The target is a putative transcriptional regulator from Eubacteriales.

Target sequence: MKLELTEIETEILNYLWDNGEWTSAAEFWIYFNENGRPSKRQTVNTFLTRMTDKGLLVKHDKKYMYALSRKEYEQELAKEVLSEMFDGSLKKFLSSLTGNQKITECEAEDLKKYIDDLA

Starting antibody Fv: VH: EVQLVQSGAEVKKPGASVKVSCKASGYTFTEKAIHWVRQAPGQGLEWIGGIDRPKDYIFYRRKFQGRVTMTADTSTSTVYMELSSLRSEDTAVYYCARVGQGVFGPLDYWGQGTLVTVSS VL: DVQVTQSPSSLSASVGDRVTITCRSSQSLKPFLFLNPLSWYLHKPGKAPQLLIYEISKRASGVPDRFSGSGSGTDFTLTISSLQPEDFATYYCQQVHDYVWTFGQGTKVEIK

The two are predicted to dock like this:
């Protein structure tokens, strides 16, 4: 799946999502070295380049930013999961989510109310 | 509901400056970029620039470099565009518009427009 | 500098006609992730532009089914399958290339 993140990709995106600032490779390098992930400057550049090539980041004037906000990423990931794993079917998704167990009457009523509010 | 409400029309003389405001509501202000687009009489739409995620980062068209300043006030959810050294050809309707998704998404909501008239 | 050119510059058509507007750029559109930064707008005098199509082919909320977009590379198309009286407007394509937001010059659609 295109939007599935590695551990390091998650750390880079969390940094950007939390701080909301366009960030240079040097600033990322400082951050990782100060927060328990020492790495070479070249290794940081490689991650940022790969993430930019994947479309997870955008680069302008030697600075990087997330391509999607945290909320936008979560929405697109949910769409990708639904499309690729459940054929775009909410019914299939819900069936898988509940697994071998029935949902409670409380959970069912909450879900029905949510769906009715969307209608 | 997402709304962008712009300041009122302005009449300016050549060489002056104009500062147009755009107050956003109905969404989390810091999550979306706001861009400025103008239309001179009888002309098409022309992108001026934008302020990304209303913080410190500005994209602007080279043509306006040195004449345009964009700022944001997160406490009032307002973006400002200031255009200096005005010329008659800067007479236009100026629109602010929100980027709908990410950095390069569509301009999904637009302000009502602000007419700036530059006359000698 | 990337050039974005629309064709035709203007056209006249009757209610019910199929209308096709093209948008060509001097460089291929580069997607960001899965996002294609090509959009179409409708603009009527005295009103703000209105988003019609984004990401080449996705209709914005409230846009009728008669509007559709397609294309790839350097060539893109907006189609109005059955022109309605309210579709009299100027249409703009817009692309993002190298962090520059570029509008086409516009296509004025006149109803006979």
């Amino acid at each position: 799946m295109k939007l599935e993140l590695t551990e390091i990709e998650t750390e880079i995106l969390n940094y950007l999502w939390d701080n909301g600032e366009w960030t240079s490779a040097a600033e990322f390098w400082i951050y990782f070295n100060e927060n328990g992930r020492p790495s070479k400057r070249q290794t940081v550049n490689t991650f940022l380049t790969r993430m930019t090539d994947k479309g997870l980041l955008v680069k302008h004037d030697k600075k990087y930013m997330y391509a999607l906000s945290r909320k936008e990423y979560e929405q697109e990931l949910a769409k990708e999961v639904l499309s690729e794993m459940f054929d775009g079917s909410l019914k299939k998704f819900l069936s898988s989510l509940t697994g071998n167990q029935k949902i409670t009457e409380c959970e069912a009523e909450d879900l029905k109310k949510y769906i009715d509010d969307l209608a | 509901e997402v709304q962008l409400v712009q300041s009122g029309a302005e009449v300016k003389k050549p060489g002056a400056s104009v500062k147009v405001s755009c107050k956003a509501s109905g969404y989390t202000f810091t999550e979306k970029a706001i861009h400025w687009v103008r239309q001179a009489p009888g002309q098409g739409l022309e992108w001026i620039g934008g302020i990304d995620r209303p913080k410190d980062y500005i994209f602007y068209r080279r043509k306006f470099q040195g004449r345009v300043t964009m700022t944001a006030d997160t406490s009032t959810s307002t973006v400002y565009m200031e255009l200096s050294s005005l010329r008659s050809e800067d007479t236009a309707v100026y629109y602010c518009a929100r980027v709908g998704q990410g950095v390069f998404g569509p301009l999904d909501y637009w302000g009502q427009g602000t007419l700036v008239t530059v006359s000698s | 500098d990337v050039q974005v050119t629309q064709s035709p510059s203007s056209l006249s058509a009757s209610v019910g006609d199929r209308v096709t507007i093209t948008c060509r750029s001097s460089q291929s559109l580069k997607p960001f992730l899965f996002l294609n930064p090509l959009s179409w707008y409708l603009h009527k005098p005295g009103k703000a532009p209105q988003l019609l199509i984004y990401e080449i082919s996705k209709r914005a909320s409230g846009v009728p089914d008669r509007f559709s977009g397609s294309g790839s590379g350097t060539d893109f198309t907006l189609t109005i399958s059955s022109l309605q009286p309210e579709d009299f407007a100027t249409y703009y394509c817009q692309q993002v290339h190298d962090y520059v937001w570029t509008f086409g010059q516009g296509t004025k659609v006149e109803i006979k």

All structures and binding effects described here are computed predictions, and none has been measured.

The first trial combines H:G102F and H:F104W in CDR-H3 (each chain is numbered sequentially, with H: and L: marking the heavy and light chains and target residues left unprefixed). Predicted affinity is essentially unchanged, and the starting design is retained. H:Gly102 makes a backbone hydrogen bond to the target's Glu72, which the phenylalanine exchanges for packing against Leu68, Glu72 and Glu76. The tryptophan rests on Val58, as H:Phe104 does. Elsewhere, L:Phe32 gains contact with Ala67, but Glu72 loses its salt bridge with H:Lys32 and its packing with H:Gln101. The added nonpolar contact may simply offset the interactions given up around Glu72.

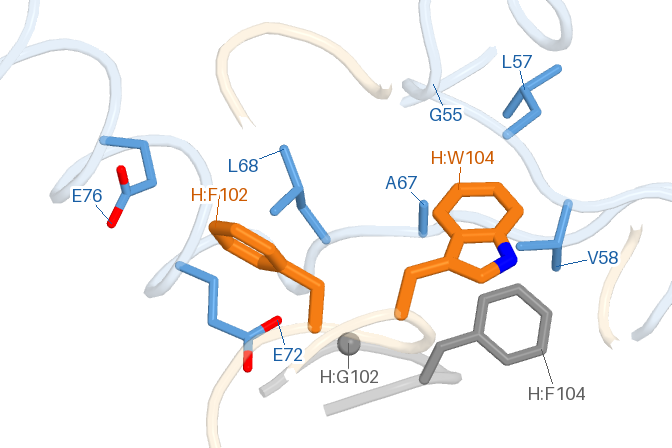
H:G102F and H:F104W near Val58, Leu68, Glu72 and Glu76, with old side chains in gray, new ones in orange and target residues in blue. The close-ups each come from a single predicted structure, whose polar contacts are dashed; the description keeps to bonds found in a majority of the models.

With H:D52L, in CDR-H2, the modelled interface neither improves nor deteriorates, and the substitution is set aside. Aspartate and leucine both merely graze Trp22 in a target loop. A hydrophobic side chain generally helps when it becomes buried, and this one appears too peripheral to bury much surface.

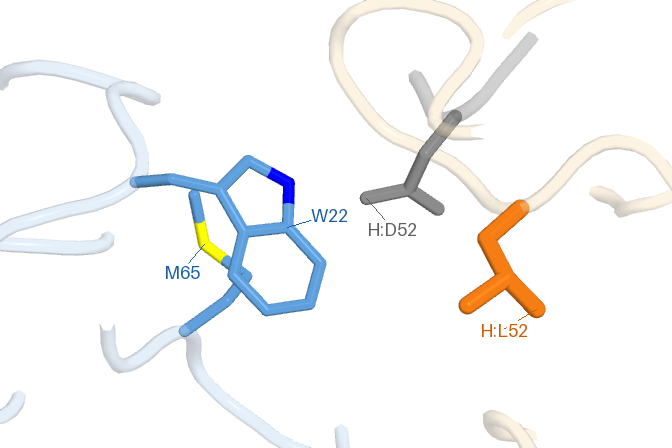
H:D52L beside the target's Trp22 and Met65.

H:K55N, in the same loop, performs on a par with the starting design in silico and is not kept. The lysine brushes Asn19, Gly20 and Glu21, while the shorter, neutral asparagine makes similarly faint contact with Gly20, Trp22 and Met65. Neither polar side chain seems to engage this surface closely enough for the exchange to matter.

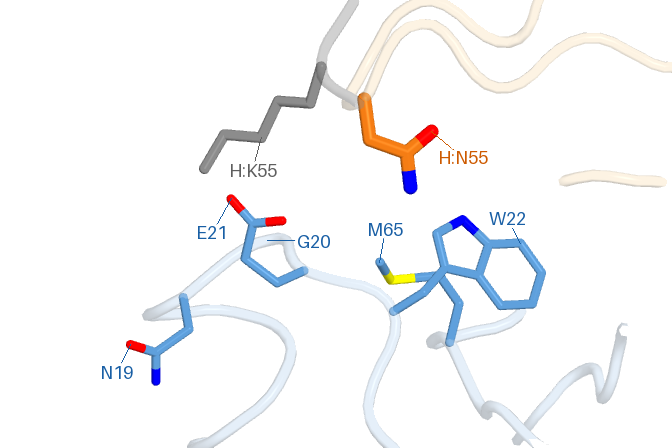
H:K55N with the target segment from Asn19 to Trp22, and Met65.

The next trial, H:P54E in CDR-H2, gives a predicted gain and becomes the best design so far. The proline has no consistent contact with the target, whereas the glutamate just reaches Tyr66 and Ser69. Such light contacts hardly explain the result. One possibility is that removing the proline ring frees the backbone and lets the loop settle differently against the target.

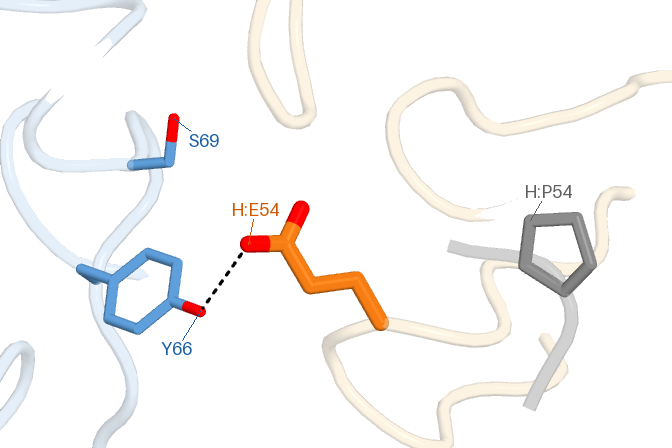
H:P54E near the target's Tyr66 and Ser69, with the previous binder superimposed on the new pose.

On this background, L:L35R in CDR-L1 leaves predicted affinity about where it was, so the leucine stays. L:Leu35 has no stable partner on the target, and the arginine forms a salt bridge with Glu76 on a target helix. Exposed ion pairs often yield little, because both charges must shed water and a flexible side chain must become ordered. That balance may apply here.

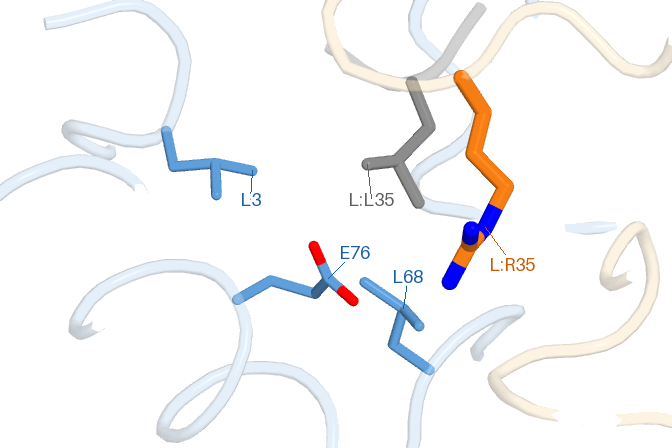
L:L35R with the target's Leu3, Leu68 and Glu76.

H:V103P, in CDR-H3, underperforms the best design so far in silico. H:Val103 lies against Ala67, and their backbones share a hydrogen bond. Proline contacts both Ala67 and Val58, but the hydrogen bond disappears, as might be expected of a residue with no amide hydrogen. H:Phe104 also leaves Val58, and H:Glu54 comes close to the like charge of Glu72. New contacts with Ala67 from H:Lys55 and L:Phe32 apparently fail to compensate, which suggests that the backbone pairing helps to position this loop.

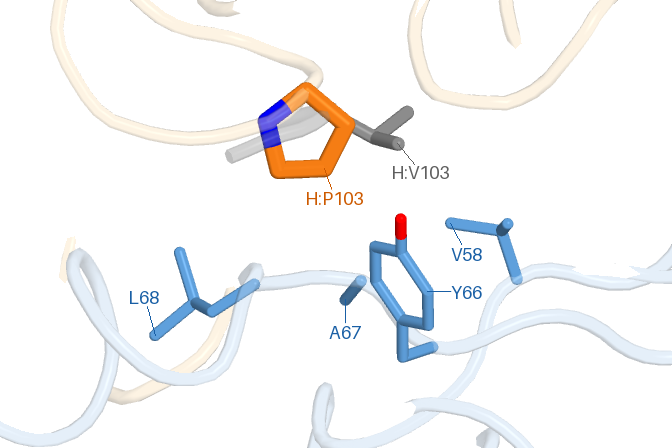
H:V103P among the target's Val58, Tyr66, Ala67 and Leu68.

Pairing H:K32Y in CDR-H1 with L:Y99W in CDR-L3 produces a large predicted loss. In the best design so far, H:Lys32 forms a salt bridge with Glu72, while L:Tyr99 lies against the strand residues Val58 and Lys59 and hydrogen bonds to the backbone of the latter. The variant cannot be placed reliably on the target, so its contacts are unknown. Removing the positive charge could be responsible, as could replacing the phenol with a bulkier indole, and the trial does not separate the two.

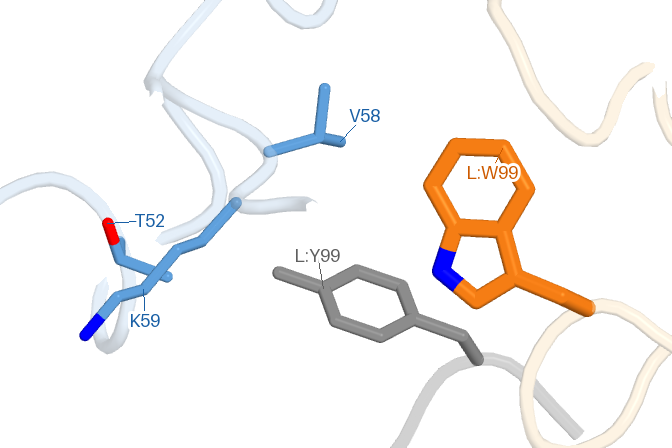
L:Y99W near the target's Thr52, Val58 and Lys59.

Predicted affinity is lower with H:F104L in CDR-H3, and the phenylalanine is retained. Its ring sits against Val58, which the leucine only skims. Both side chains are hydrophobic, so the difference probably lies in the reach and broad face of the aromatic ring.

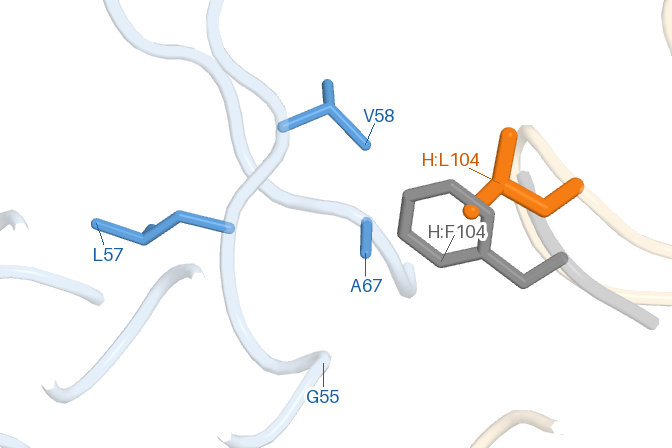
H:F104L with the target's Gly55, Leu57, Val58 and Ala67.

When H:K55I in CDR-H2 is combined with L:F32L in CDR-L1, the modelled interface improves, and both substitutions are carried forward. With H:Glu54 in place, H:Lys55 already contacts Met65 and Tyr66 and makes a backbone hydrogen bond to Trp22. Isoleucine preserves these interactions and adds packing against Trp22, a natural fit for a branched aliphatic group in a largely nonpolar patch. In the light chain, L:Leu32 settles against Lys54 and Gly55, whereas the phenylalanine has no lasting contact. Either substitution, or both, may account for the gain.

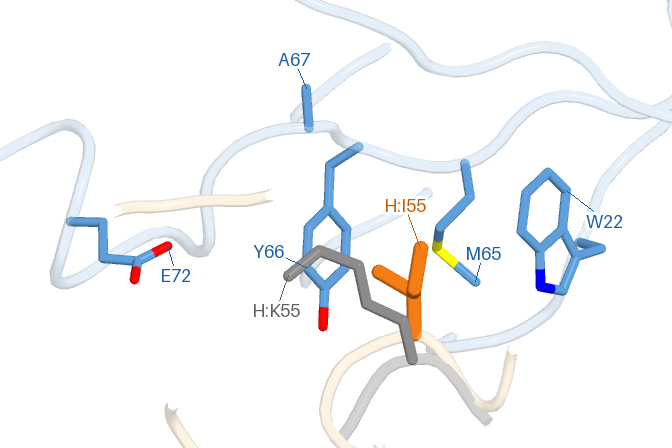
H:K55I beside the target's Trp22, Met65 and Tyr66.

The following trial makes the substitution H:I55L, and predicted affinity is far lower. Leucine keeps the backbone hydrogen bond to Trp22 and the contacts with Met65 and Tyr66, but no longer packs against the tryptophan. Packing is also lost between H:Glu54 and Tyr66 and between H:Phe104 and Ala67, although a close approach of like charges between L:Glu55 and Glu76 is relieved. Since the two residues are isomers, shape is the likely cause: branching at the β-carbon may let isoleucine meet Trp22 while keeping nearby residues seated.

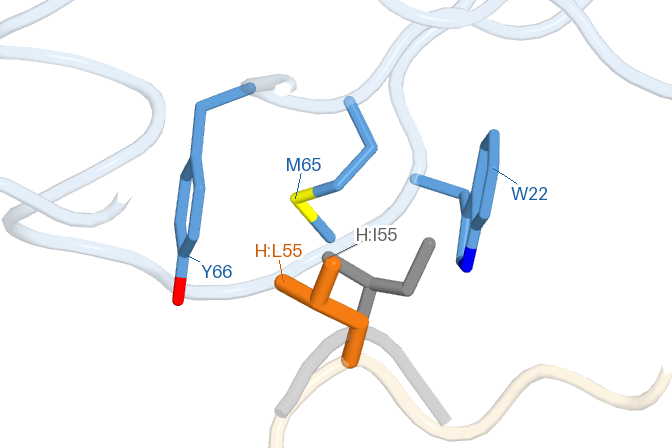
H:I55L with the target's Trp22, Met65 and Tyr66.

The modelled interface deteriorates sharply when H:E31F in CDR-H1 accompanies H:V103W in CDR-H3. Beforehand, H:Glu31 forms a salt bridge with Lys71, and H:Val103 fits against Val58 and Ala67 while pairing with the Ala67 backbone. No dependable binding geometry emerges for the variant, so any explanation rests on what is removed. Phenylalanine cannot replace the ion pair, and tryptophan may be too large for a site where the backbones approach so closely. Their separate effects are unresolved.

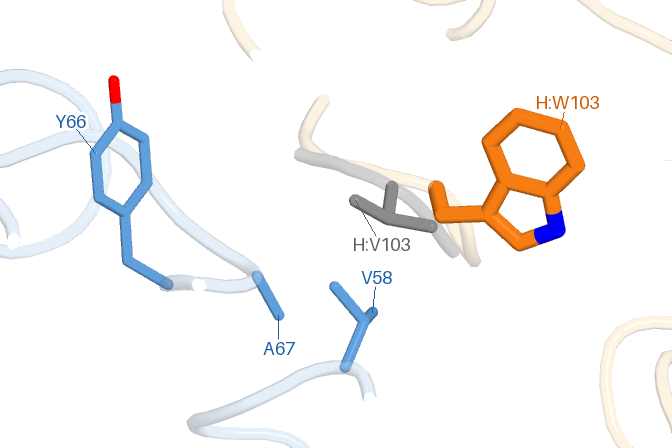
H:V103W near the target's Val58, Tyr66 and Ala67.

H:V103L together with the reversion L:L32F also brings a large predicted loss. H:Leu103 preserves the valine's contacts with Val58 and Ala67, including the backbone hydrogen bond. However, H:Phe104 loses its hold on both of those residues, and H:Ile55 no longer packs against Trp22. L:Phe32 touches Gly55 but lacks the leucine's contact with Lys54. The longer side chain in CDR-H3 may displace its neighbours, although the light-chain reversion could also contribute.

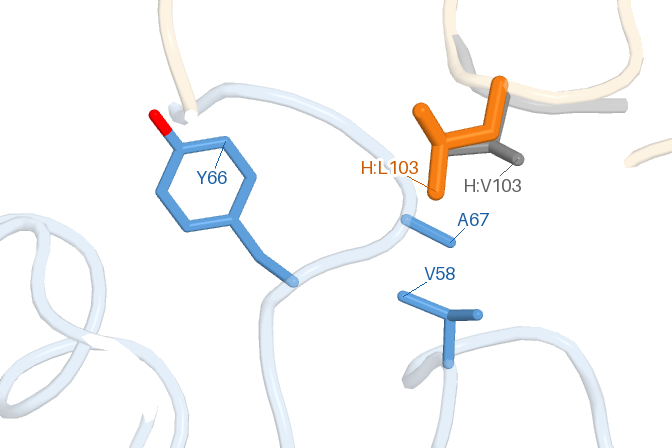
H:V103L among the target's Val58, Tyr66 and Ala67.

A variant combining H:V103L with H:Y57F in CDR-H2 underperforms in silico, and neither substitution is adopted. H:Tyr57 lies against Trp22 and His60 and hydrogen bonds to the histidine. Phenylalanine keeps the packing and extends it to Val58 but, lacking the hydroxyl, gives up that bond. L:Leu33 gains contact with Leu56, while H:Glu54 loses its hydrogen bond to Tyr66. As in the preceding trial, packing is lost between H:Ile55 and Trp22 and between H:Phe104 and Val58. This recurrence points to the shared H:Leu103 as a source of disruption, though it is not tested alone.

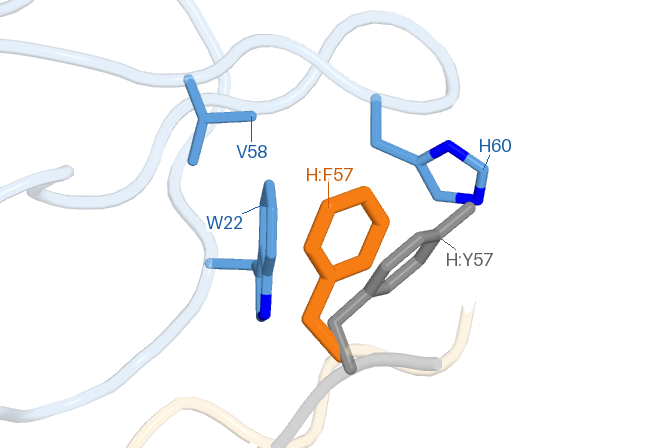
H:Y57F with the target's Trp22, Val58 and His60.

With H:Q101L in CDR-H3 and L:L35G in CDR-L1, predicted affinity is higher than for the best design so far, and both are kept. In this background H:Gln101 makes only glancing contact with Leu68, Glu72 and Glu76. Leucine packs against them, presumably using the nonpolar stems of the glutamates as well as Leu68. Neither L:Leu35 nor L:Gly35 engages the target steadily, but in the variant L:Leu33 reaches Leu56, and L:Phe34 reaches Tyr73 and Glu76. Glycine may give CDR-L1 the freedom to lie closer, although its contribution cannot be separated from that of H:Leu101.

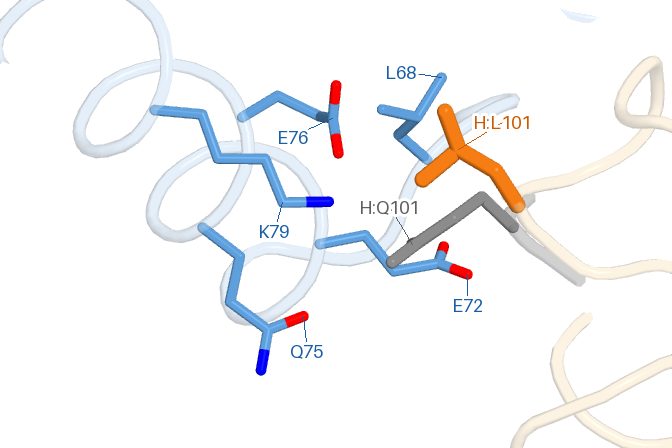
H:Q101L beside the target's Leu68, Glu72 and Glu76.

The best design overall carries H:P54E, H:K55I, H:Q101L, L:F32L and L:L35G. It far outperforms the starting design in silico, and its interface is predicted with confidence.

Final sequence: VH: EVQLVQSGAEVKKPGASVKVSCKASGYTFTEKAIHWVRQAPGQGLEWIGGIDREIDYIFYRRKFQGRVTMTADTSTSTVYMELSSLRSEDTAVYYCARVGLGVFGPLDYWGQGTLVTVSS VL: DVQVTQSPSSLSASVGDRVTITCRSSQSLKPLLFGNPLSWYLHKPGKAPQLLIYEISKRASGVPDRFSGSGSGTDFTLTISSLQPEDFATYYCQQVHDYVWTFGQGTKVEIK

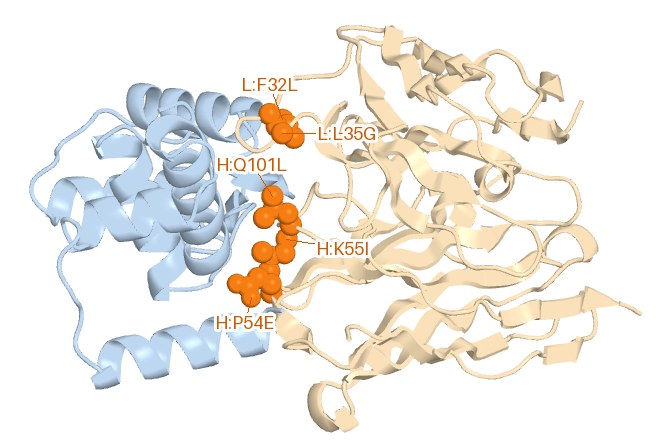
The whole final complex, with the target in pale blue, the binder in pale orange and side chains that differ from the starting design as orange spheres.

Taken together, the predictions favor closely fitted hydrophobic side chains supported by backbone hydrogen bonds. In CDR-H3, this means a compact H:Val103 paired with Ala67, an aromatic H:Phe104 over Val58 and Ala67, and an aliphatic H:Leu101 against Leu68 and the adjoining helix. In CDR-H2, the patch formed by Trp22, Met65 and Tyr66 is best served by β-branched H:Ile55, with H:Glu54 in place of proline and H:Tyr57 bonding to His60. The favored light chain lays L:Leu32, L:Leu33 and L:Phe34 across the surface around Leu3, Gly55 and Leu56, followed by a flexible L:Gly35, while L:Tyr99 bonds to the Lys59 backbone. Complementary charges pair H:Glu31 with Lys71, H:Lys32 with Glu72 and L:Lys30 with Asp53, though none of these is tested in isolation.

The predictions disfavor proline in place of H:Val103, and probably larger residues there too. They also disfavor leucine in place of H:Ile55 or H:Phe104, and the combinations that exchange a CDR-H1 charge for an aromatic ring. Extra bulk or an added salt bridge does not by itself raise predicted affinity, and the favored variants are those that add contact while leaving the packing at Trp22, Val58 and Ala67 intact.